Researcher: The target is a bacterial SET domain protein-lysine N-methyltransferase, and the site is a surface of loops flanked by helices and strands. The binder is a nanobody, and both chains are numbered sequentially, without an antibody scheme.

Target sequence: MKSILSDKTEIRRSETEGVGTFAREDIKKGEMIYIRSGTLMTKKEAFYYKTADGYWPITDDYVLAATNEDEFKLQKVYVNHSCDANCGIRGEITLVAMRDIKKGEEITQDYGLLDNEEYSFKCNCGSKNCRGIVTGFDWKIEELQKKYYDYFASYLKEKITK

Starting nanobody: QVKLEESGGGLVQAGGSLRLSCAASERTVLDRSMAWFRQAPGAEREFVAVILWNTGKAYYADSVKGRFTISRDNAKVTVYLQMNNLKREDTAVYFCAVAKNLYLVRGPEDVAYWGQGTQVTVSS

Predicted starting complex, target first:
Amino acid sequence: MKSILSDKTEIRRSETEGVGTFAREDIKKGEMIYIRSGTLMTKKEAFYYKTADGYWPITDDYVLAATNEDEFKLQKVYVNHSCDANCGIRGEITLVAMRDIKKGEEITQDYGLLDNEEYSFKCNCGSKNCRGIVTGFDWKIEELQKKYYDYFASYLKEKITK
Amino acid sequence: QVKLEESGGGLVQAGGSLRLSCAASERTVLDRSMAWFRQAPGAEREFVAVILWNTGKAYYADSVKGRFTISRDNAKVTVYLQMNNLKREDTAVYFCAVAKNLYLVRGPEDVAYWGQGTQVTVSS
Repeated sequence: MKSILSDKTEIRRSETEGVGTFAREDIKKGEMIYIRSGTLMTKKEAFYYKTADGYWPITDDYVLAATNEDEFKLQKVYVNHSCDANCGIRGEITLVAMRDIKKGEEITQDYGLLDNEEYSFKCNCGSKNCRGIVTGFDWKIEELQKKYYDYFASYLKEKITK
Repeated sequence: QVKLEESGGGLVQAGGSLRLSCAASERTVLDRSMAWFRQAPGAEREFVAVILWNTGKAYYADSVKGRFTISRDNAKVTVYLQMNNLKREDTAVYFCAVAKNLYLVRGPEDVAYWGQGTQVTVSS
């Protein structure tokens, strides 16, 4: 099953900046950007298939992932991380605009709204308040919890509110 | 086909730093995870670090966490390994690697393309 991407977006591939998703027209706060597809499985099963770059967490133990390359191509979306993202999570599988997004802006998400796993990377998003190093445990940062409020994936919202 | 050229190896004293580079011949590797492995004399090739395609998420072997940083430059089609606080046990030939089909590289069986390797020697 293919992930559903809003008609108001377009994928751009560049020789210098890689792949990203951009607004092709103005997008209003609250509009759906994409709905993530995948096969529901445990993280252990996803690790067996080695689809870490292609999975989407649902709970601490379960993810949406691919069992092969063809499934991965249907499921993959090209939304880059930003420490000052314009999109957040609604429910488990839906990315929505957190503010009005102008035509030509890059569609971005903050991985801290979704992930709970051990990883890190040096972030070059360029935002004023860039974290420098992004980790798979950034949802624990109290400042991010206040910044993003209700836009965390449901399983993370439960952990934040206890 | 795809060629991977490592550079930046050499001799360094314990506690020192080196930065390895791996340039790829084809931009198609940017759609795949890229990794570093290493092999000491008489040992099996072991995983060091991986940077995942498009997300940039990085995972490390326990022995190098906090000391090594993998990164990449899409414009130059190059992956890097910054190695800080080097120890004698880090002495090995370091290999650049590109994943077969799916995305996480944990062992040699997951690799489609290997570089030629670059020697890193850490002296006391």

Modeller: Every structure and outcome here is a prediction, with no binding measurements behind it.

Researcher: What does the first step, Leu52Met in the nanobody's CDR2, do?

Modeller: It is predicted to be neutral. Methionine rests against target Asp53 as leucine does, and a new contact between binder Asn54 and target Lys76 brings no clear gain. The starting design stays the current lead.

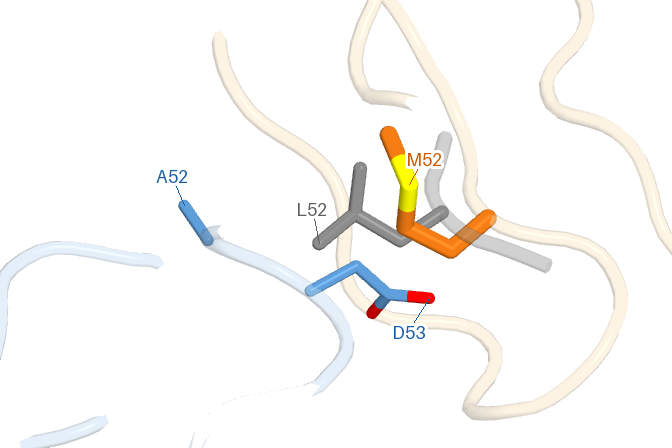
Leu52Met near target Ala52 and Asp53, with the old side chain gray, the new one orange and target residues blue. Throughout, dashed lines are the polar contacts of just the one model drawn; the text goes by what most predictions agree on, which may be fewer bonds.

Researcher: And Thr55Tyr, in the same loop?

Modeller: Predicted affinity is lower. Threonine sits against target Tyr111, whereas the tyrosine variant has no reliable pose. The ring may be too large for this spot.

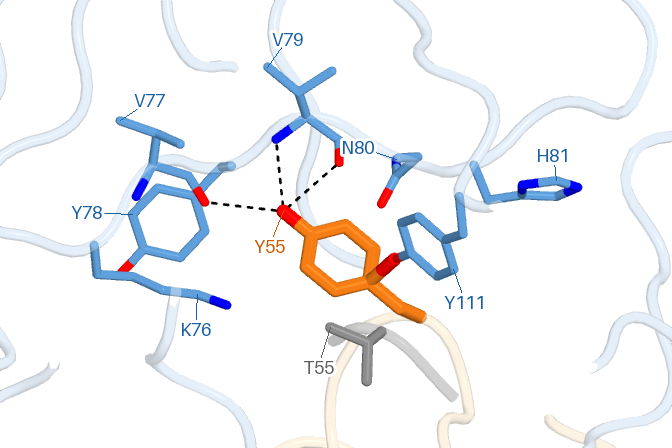
Thr55Tyr with target Lys76, Tyr78, Asn80 and Tyr111.

Researcher: What about Thr55Ile?

Modeller: That is also predicted to bind worse, again with an uncertain pose. Isoleucine is branched like threonine but larger and without a hydroxyl, so both failures suggest a preference for something small and polar beside target Tyr111. Thr55 stays.

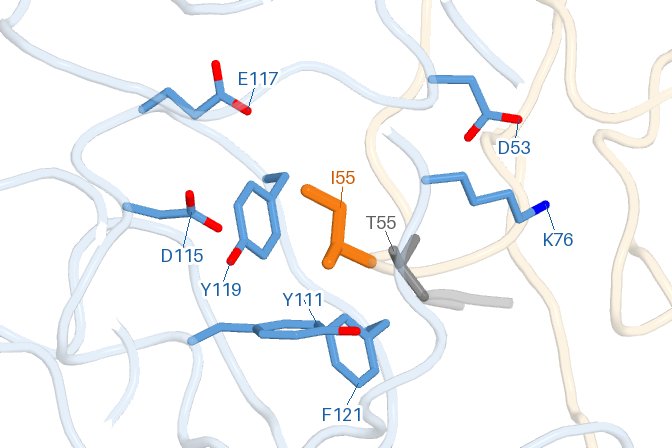
Thr55Ile with target Asp53, Tyr111, Asp115 and Phe121.

Researcher: How does Tyr59Ala, further along CDR2, fare?

Modeller: It is far less likely to bind, by the model. Tyrosine hydrogen-bonds to target Glu117 and lies against Glu118 and Tyr119. A methyl group can hardly replace either role, and the variant cannot be placed with confidence.

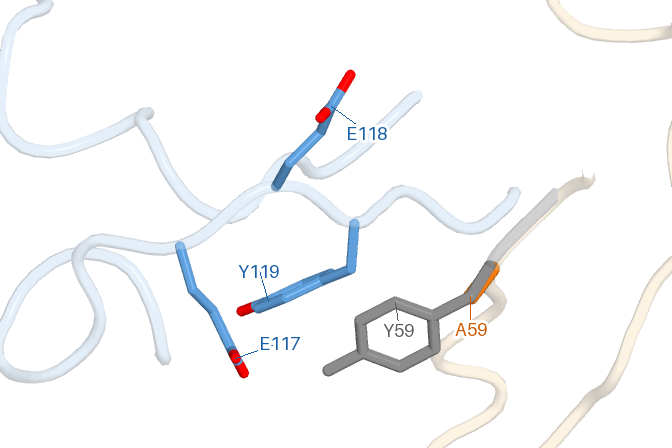
Tyr59Ala, laid onto the earlier design's pose, with target Glu117, Glu118 and Tyr119.

Researcher: Next come Leu52Ile in CDR2 and Leu102Trp in CDR3, together.

Modeller: The pair is predicted to boost binding and becomes the current lead. Isoleucine keeps target Asp53 and adds Ala52. Where Leu102 meets only target Phe72, tryptophan's broad ring also covers Tyr49, Thr51, Ala66, Asn68 and Glu69. Binder Tyr103 loses target Thr51, and binder Leu104 loses Phe47. The wider coverage plausibly outweighs those losses, though this step cannot divide the credit.

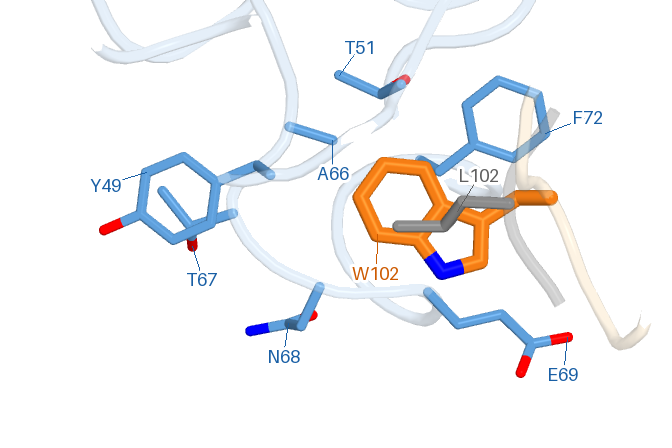
Leu102Trp with target Tyr49, Thr51, Asn68, Glu69 and Phe72.

Researcher: What follows from Ala58Trp in CDR2 with Asp110Asn in CDR3?

Modeller: Predicted affinity is much lower, and no dependable pose emerges. In the current lead, Ala58 makes a backbone-to-backbone hydrogen bond with target Ser120, and Asp110 forms a salt bridge with target Lys50. Tryptophan might crowd the backbone pairing, while asparagine removes the charge. Either could be responsible.

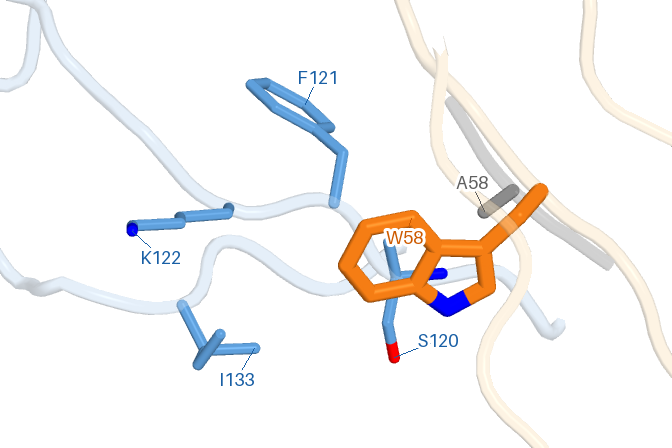
Ala58Trp with target Ser120, Phe121, Lys122 and Ile133.

Researcher: And Arg27Thr in CDR1 with Lys57Phe in CDR2?

Modeller: They are predicted to be strongly deleterious, leaving the pose unresolved. Arg27 touches target Glu15 and hydrogen-bonds to its backbone. Lys57 lies among target Tyr111, Tyr119 and Phe121 and forms a salt bridge with Asp115. Lysine suits that setting, offering a greasy stem to the rings and a charged tip to the acid. Phenylalanine has no such tip, though the two mutations are not separated here.

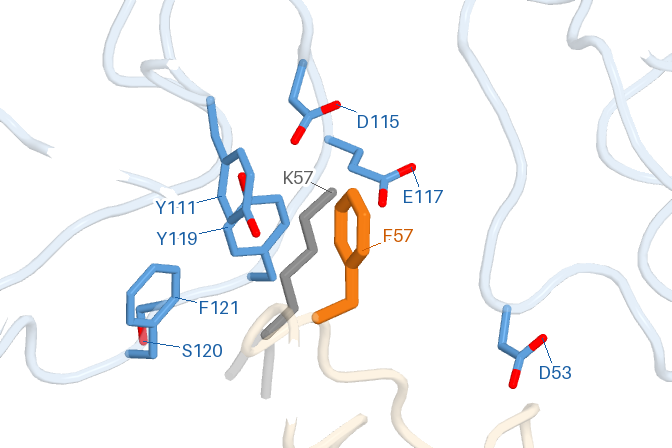
Lys57Phe with target Tyr111, Asp115, Tyr119 and Phe121.

Researcher: What about Asn54Phe in CDR2 with Tyr103Arg in CDR3?

Modeller: This design is predicted to bind better and takes over as the current lead. Asn54 only grazes the target, while phenylalanine settles against Val19, Tyr78, Val79 and Asn80, a largely nonpolar patch suited to a ring. Position 103 touches target Lys50 before and after. The contacts point toward Phe54, but arginine may contribute too.

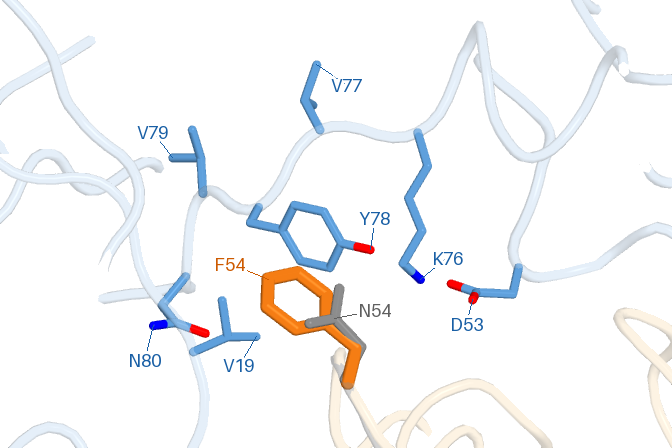
Asn54Phe with target Val19, Tyr78, Val79 and Asn80.

Researcher: How do Ile52Val and Gly56Pro, both in CDR2, turn out?

Modeller: They are predicted to diminish binding. The shorter valine keeps target Asp53 but loses Ala52. Proline presses on target Phe121, which glycine only brushes. Binder Thr55 gains a hydrogen bond to target Asp53, and binder Lys57 a salt bridge with Glu117, so the contacts alone do not explain the decline. Proline may strain a turn that needs glycine's flexibility.

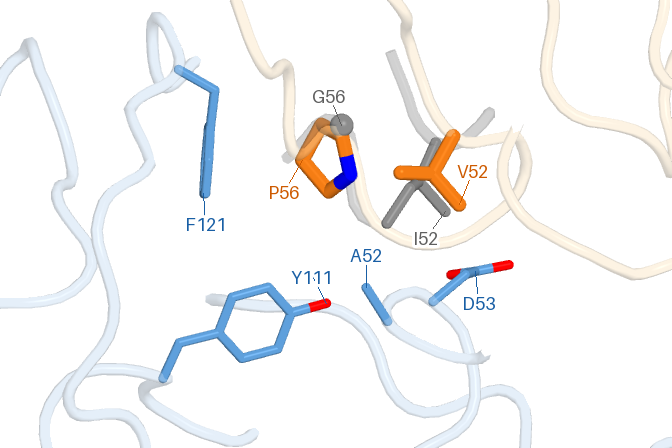
Ile52Val and Gly56Pro with target Ala52, Asp53, Tyr111 and Phe121.

Researcher: And Phe54Gly in CDR2, combined with Asp110Asn in CDR3?

Modeller: That variant is less likely to bind, by the model. Glycine gives up the ring's patch, retaining just a faint touch on target Asn80. Asparagine loses the salt bridge to target Lys50 and hardly reaches it. Both losses probably matter, and extra contact between binder Lys65 and target Glu118 does not compensate.

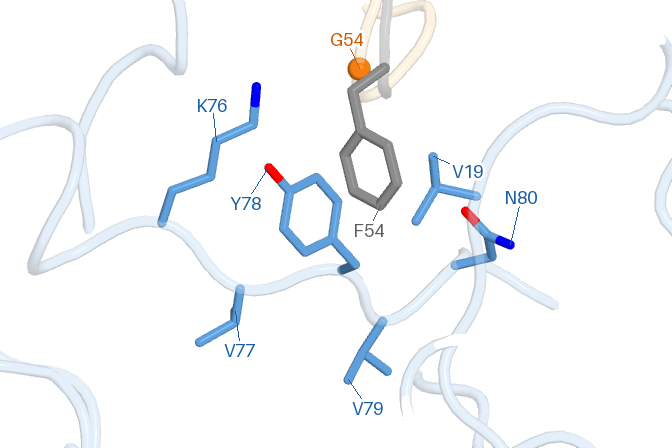
Phe54Gly with target Val19, Tyr78, Val79 and Asn80.

Researcher: What does Arg27Asn do in CDR1?

Modeller: It is predicted to be beneficial, giving a new current lead. Arginine's hydrogen bond and packing with target Glu15 disappear, and asparagine makes no lasting contact. However, binder Leu30 now meets target Val19 and Tyr78, and binder Asp31 meets Phe72. Releasing the arginine may let the loop settle more usefully. It also makes Lys57Phe the likelier culprit in the earlier pair, although threonine need not behave like asparagine.

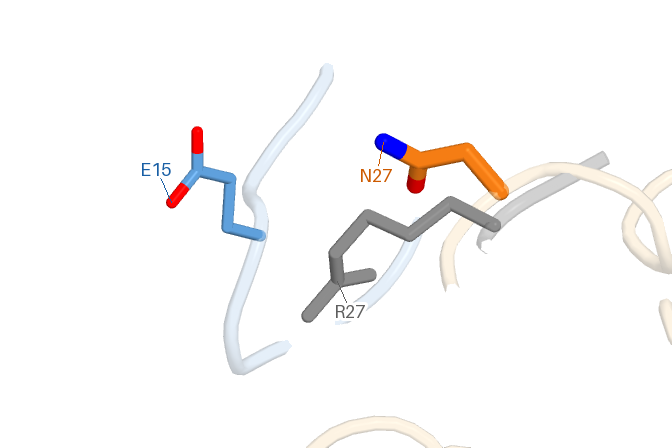
Arg27Asn with target Glu15.

Researcher: Then Ala58Thr with Tyr59Ile, in CDR2?

Modeller: The design is predicted to bind far worse. Threonine still hydrogen-bonds to the backbone of target Ser120, but isoleucine loses tyrosine's hold on Glu117, Glu118 and Tyr119. Binder Leu30 also slips from target Tyr78, and binder Asp31 from Phe72. Taken with Tyr59Ala, this suggests position 59 needs tyrosine's reach and hydroxyl, though Ala58Thr may share the blame.

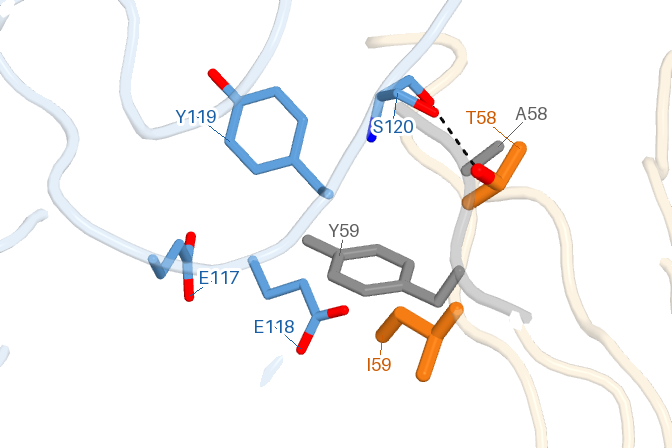
Ala58Thr and Tyr59Ile with target Glu117, Glu118, Tyr119 and Ser120.

Researcher: What happens with Asp31Ser in CDR1?

Modeller: Predicted affinity is lower. Aspartate touches target Phe72 and Tyr78 and hydrogen-bonds to the latter, while the shorter serine holds nothing consistently. Binder Leu30 loses target Val19 and Tyr78 as well, so aspartate seems to anchor this stretch of the loop.

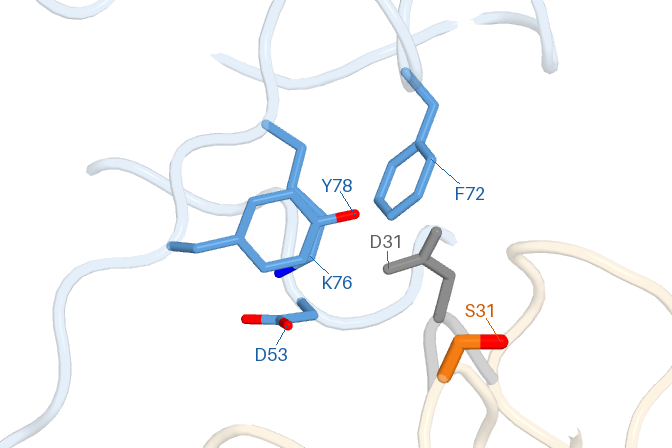
Asp31Ser with target Asp53, Phe72, Lys76 and Tyr78.

Researcher: And Trp102Phe in CDR3?

Modeller: The mutation is predicted to be neutral, so the current lead keeps tryptophan. Phenylalanine retains target Thr51, Asn68, Glu69 and Phe72, trades Thr67 for Ala66, and adds a backbone hydrogen bond to Glu69. Binder Arg103 gains a hydrogen bond to the backbone of target Thr67. The smaller ring apparently serves about as well.

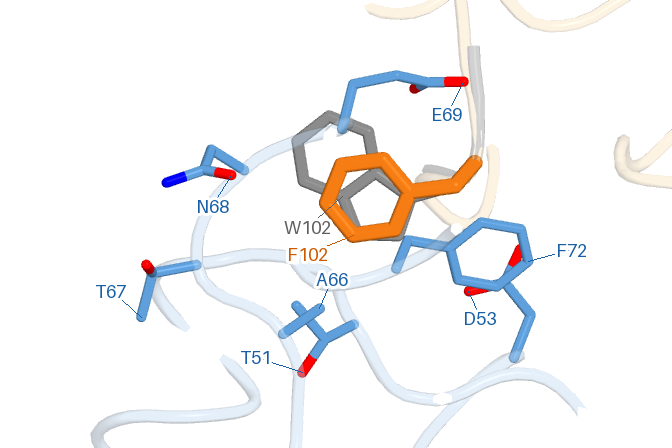
Trp102Phe with target Thr51, Ala66, Thr67, Asn68, Glu69 and Phe72.

Researcher: What about Trp102Leu, restoring the starting residue?

Modeller: It is predicted to diminish binding sharply. Leucine keeps target Phe72, touches Lys73 and pairs its backbone with Ala52, but abandons Thr51, Thr67, Asn68 and Glu69. Binder Leu30 and Asp31 lose packing too. This single mutation supports a real role for an aromatic ring at 102, perhaps in steadying the whole pose.

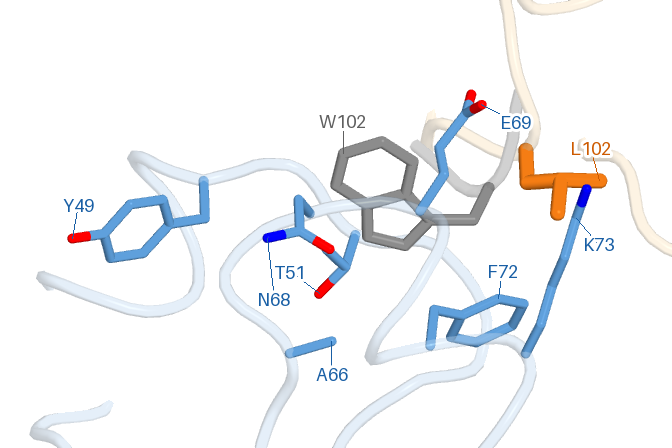
Trp102Leu with target Thr51, Asn68, Glu69, Phe72 and Lys73.

Researcher: Which design is best overall?

Modeller: The one carrying Arg27Asn, Leu52Ile, Asn54Phe, Leu102Trp and Tyr103Arg. It has a confidently modelled interface and is predicted to bind far better than the start.

Final nanobody: QVKLEESGGGLVQAGGSLRLSCAASENTVLDRSMAWFRQAPGAEREFVAVIIWFTGKAYYADSVKGRFTISRDNAKVTVYLQMNNLKREDTAVYFCAVAKNWRLVRGPEDVAYWGQGTQVTVSS

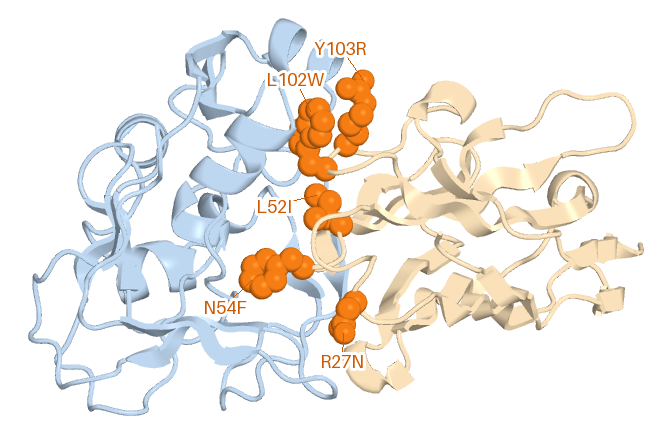
The final complex, with the target pale blue, the binder pale orange and side chains that differ from the start as orange spheres.

Researcher: So what does this target want from a binder?

Modeller: The predictions favor aromatic side chains at three binder positions: tryptophan or phenylalanine at 102 beside target Phe72, tyrosine at 59 against Glu117 to Tyr119, and probably phenylalanine at 54 against Val19 and Tyr78. In CDR1 they favor asparagine over arginine at 27, with Leu30 and Asp31 engaging target Tyr78. The best design also matches charges, pairing binder Lys57 with target Asp115, Lys65 with Glu118, and Glu109 and Asp110 with Lys50, while binder Ala58 and Leu104 bond to the target's backbone.

They disfavor larger, less polar residues at 55, serine at 31, and aliphatic replacements at 59 or 102. On weaker evidence from paired mutations, they also argue against bulk at 58, valine at 52 with proline at 56, glycine at 54, and removing the charge at 57 or 110.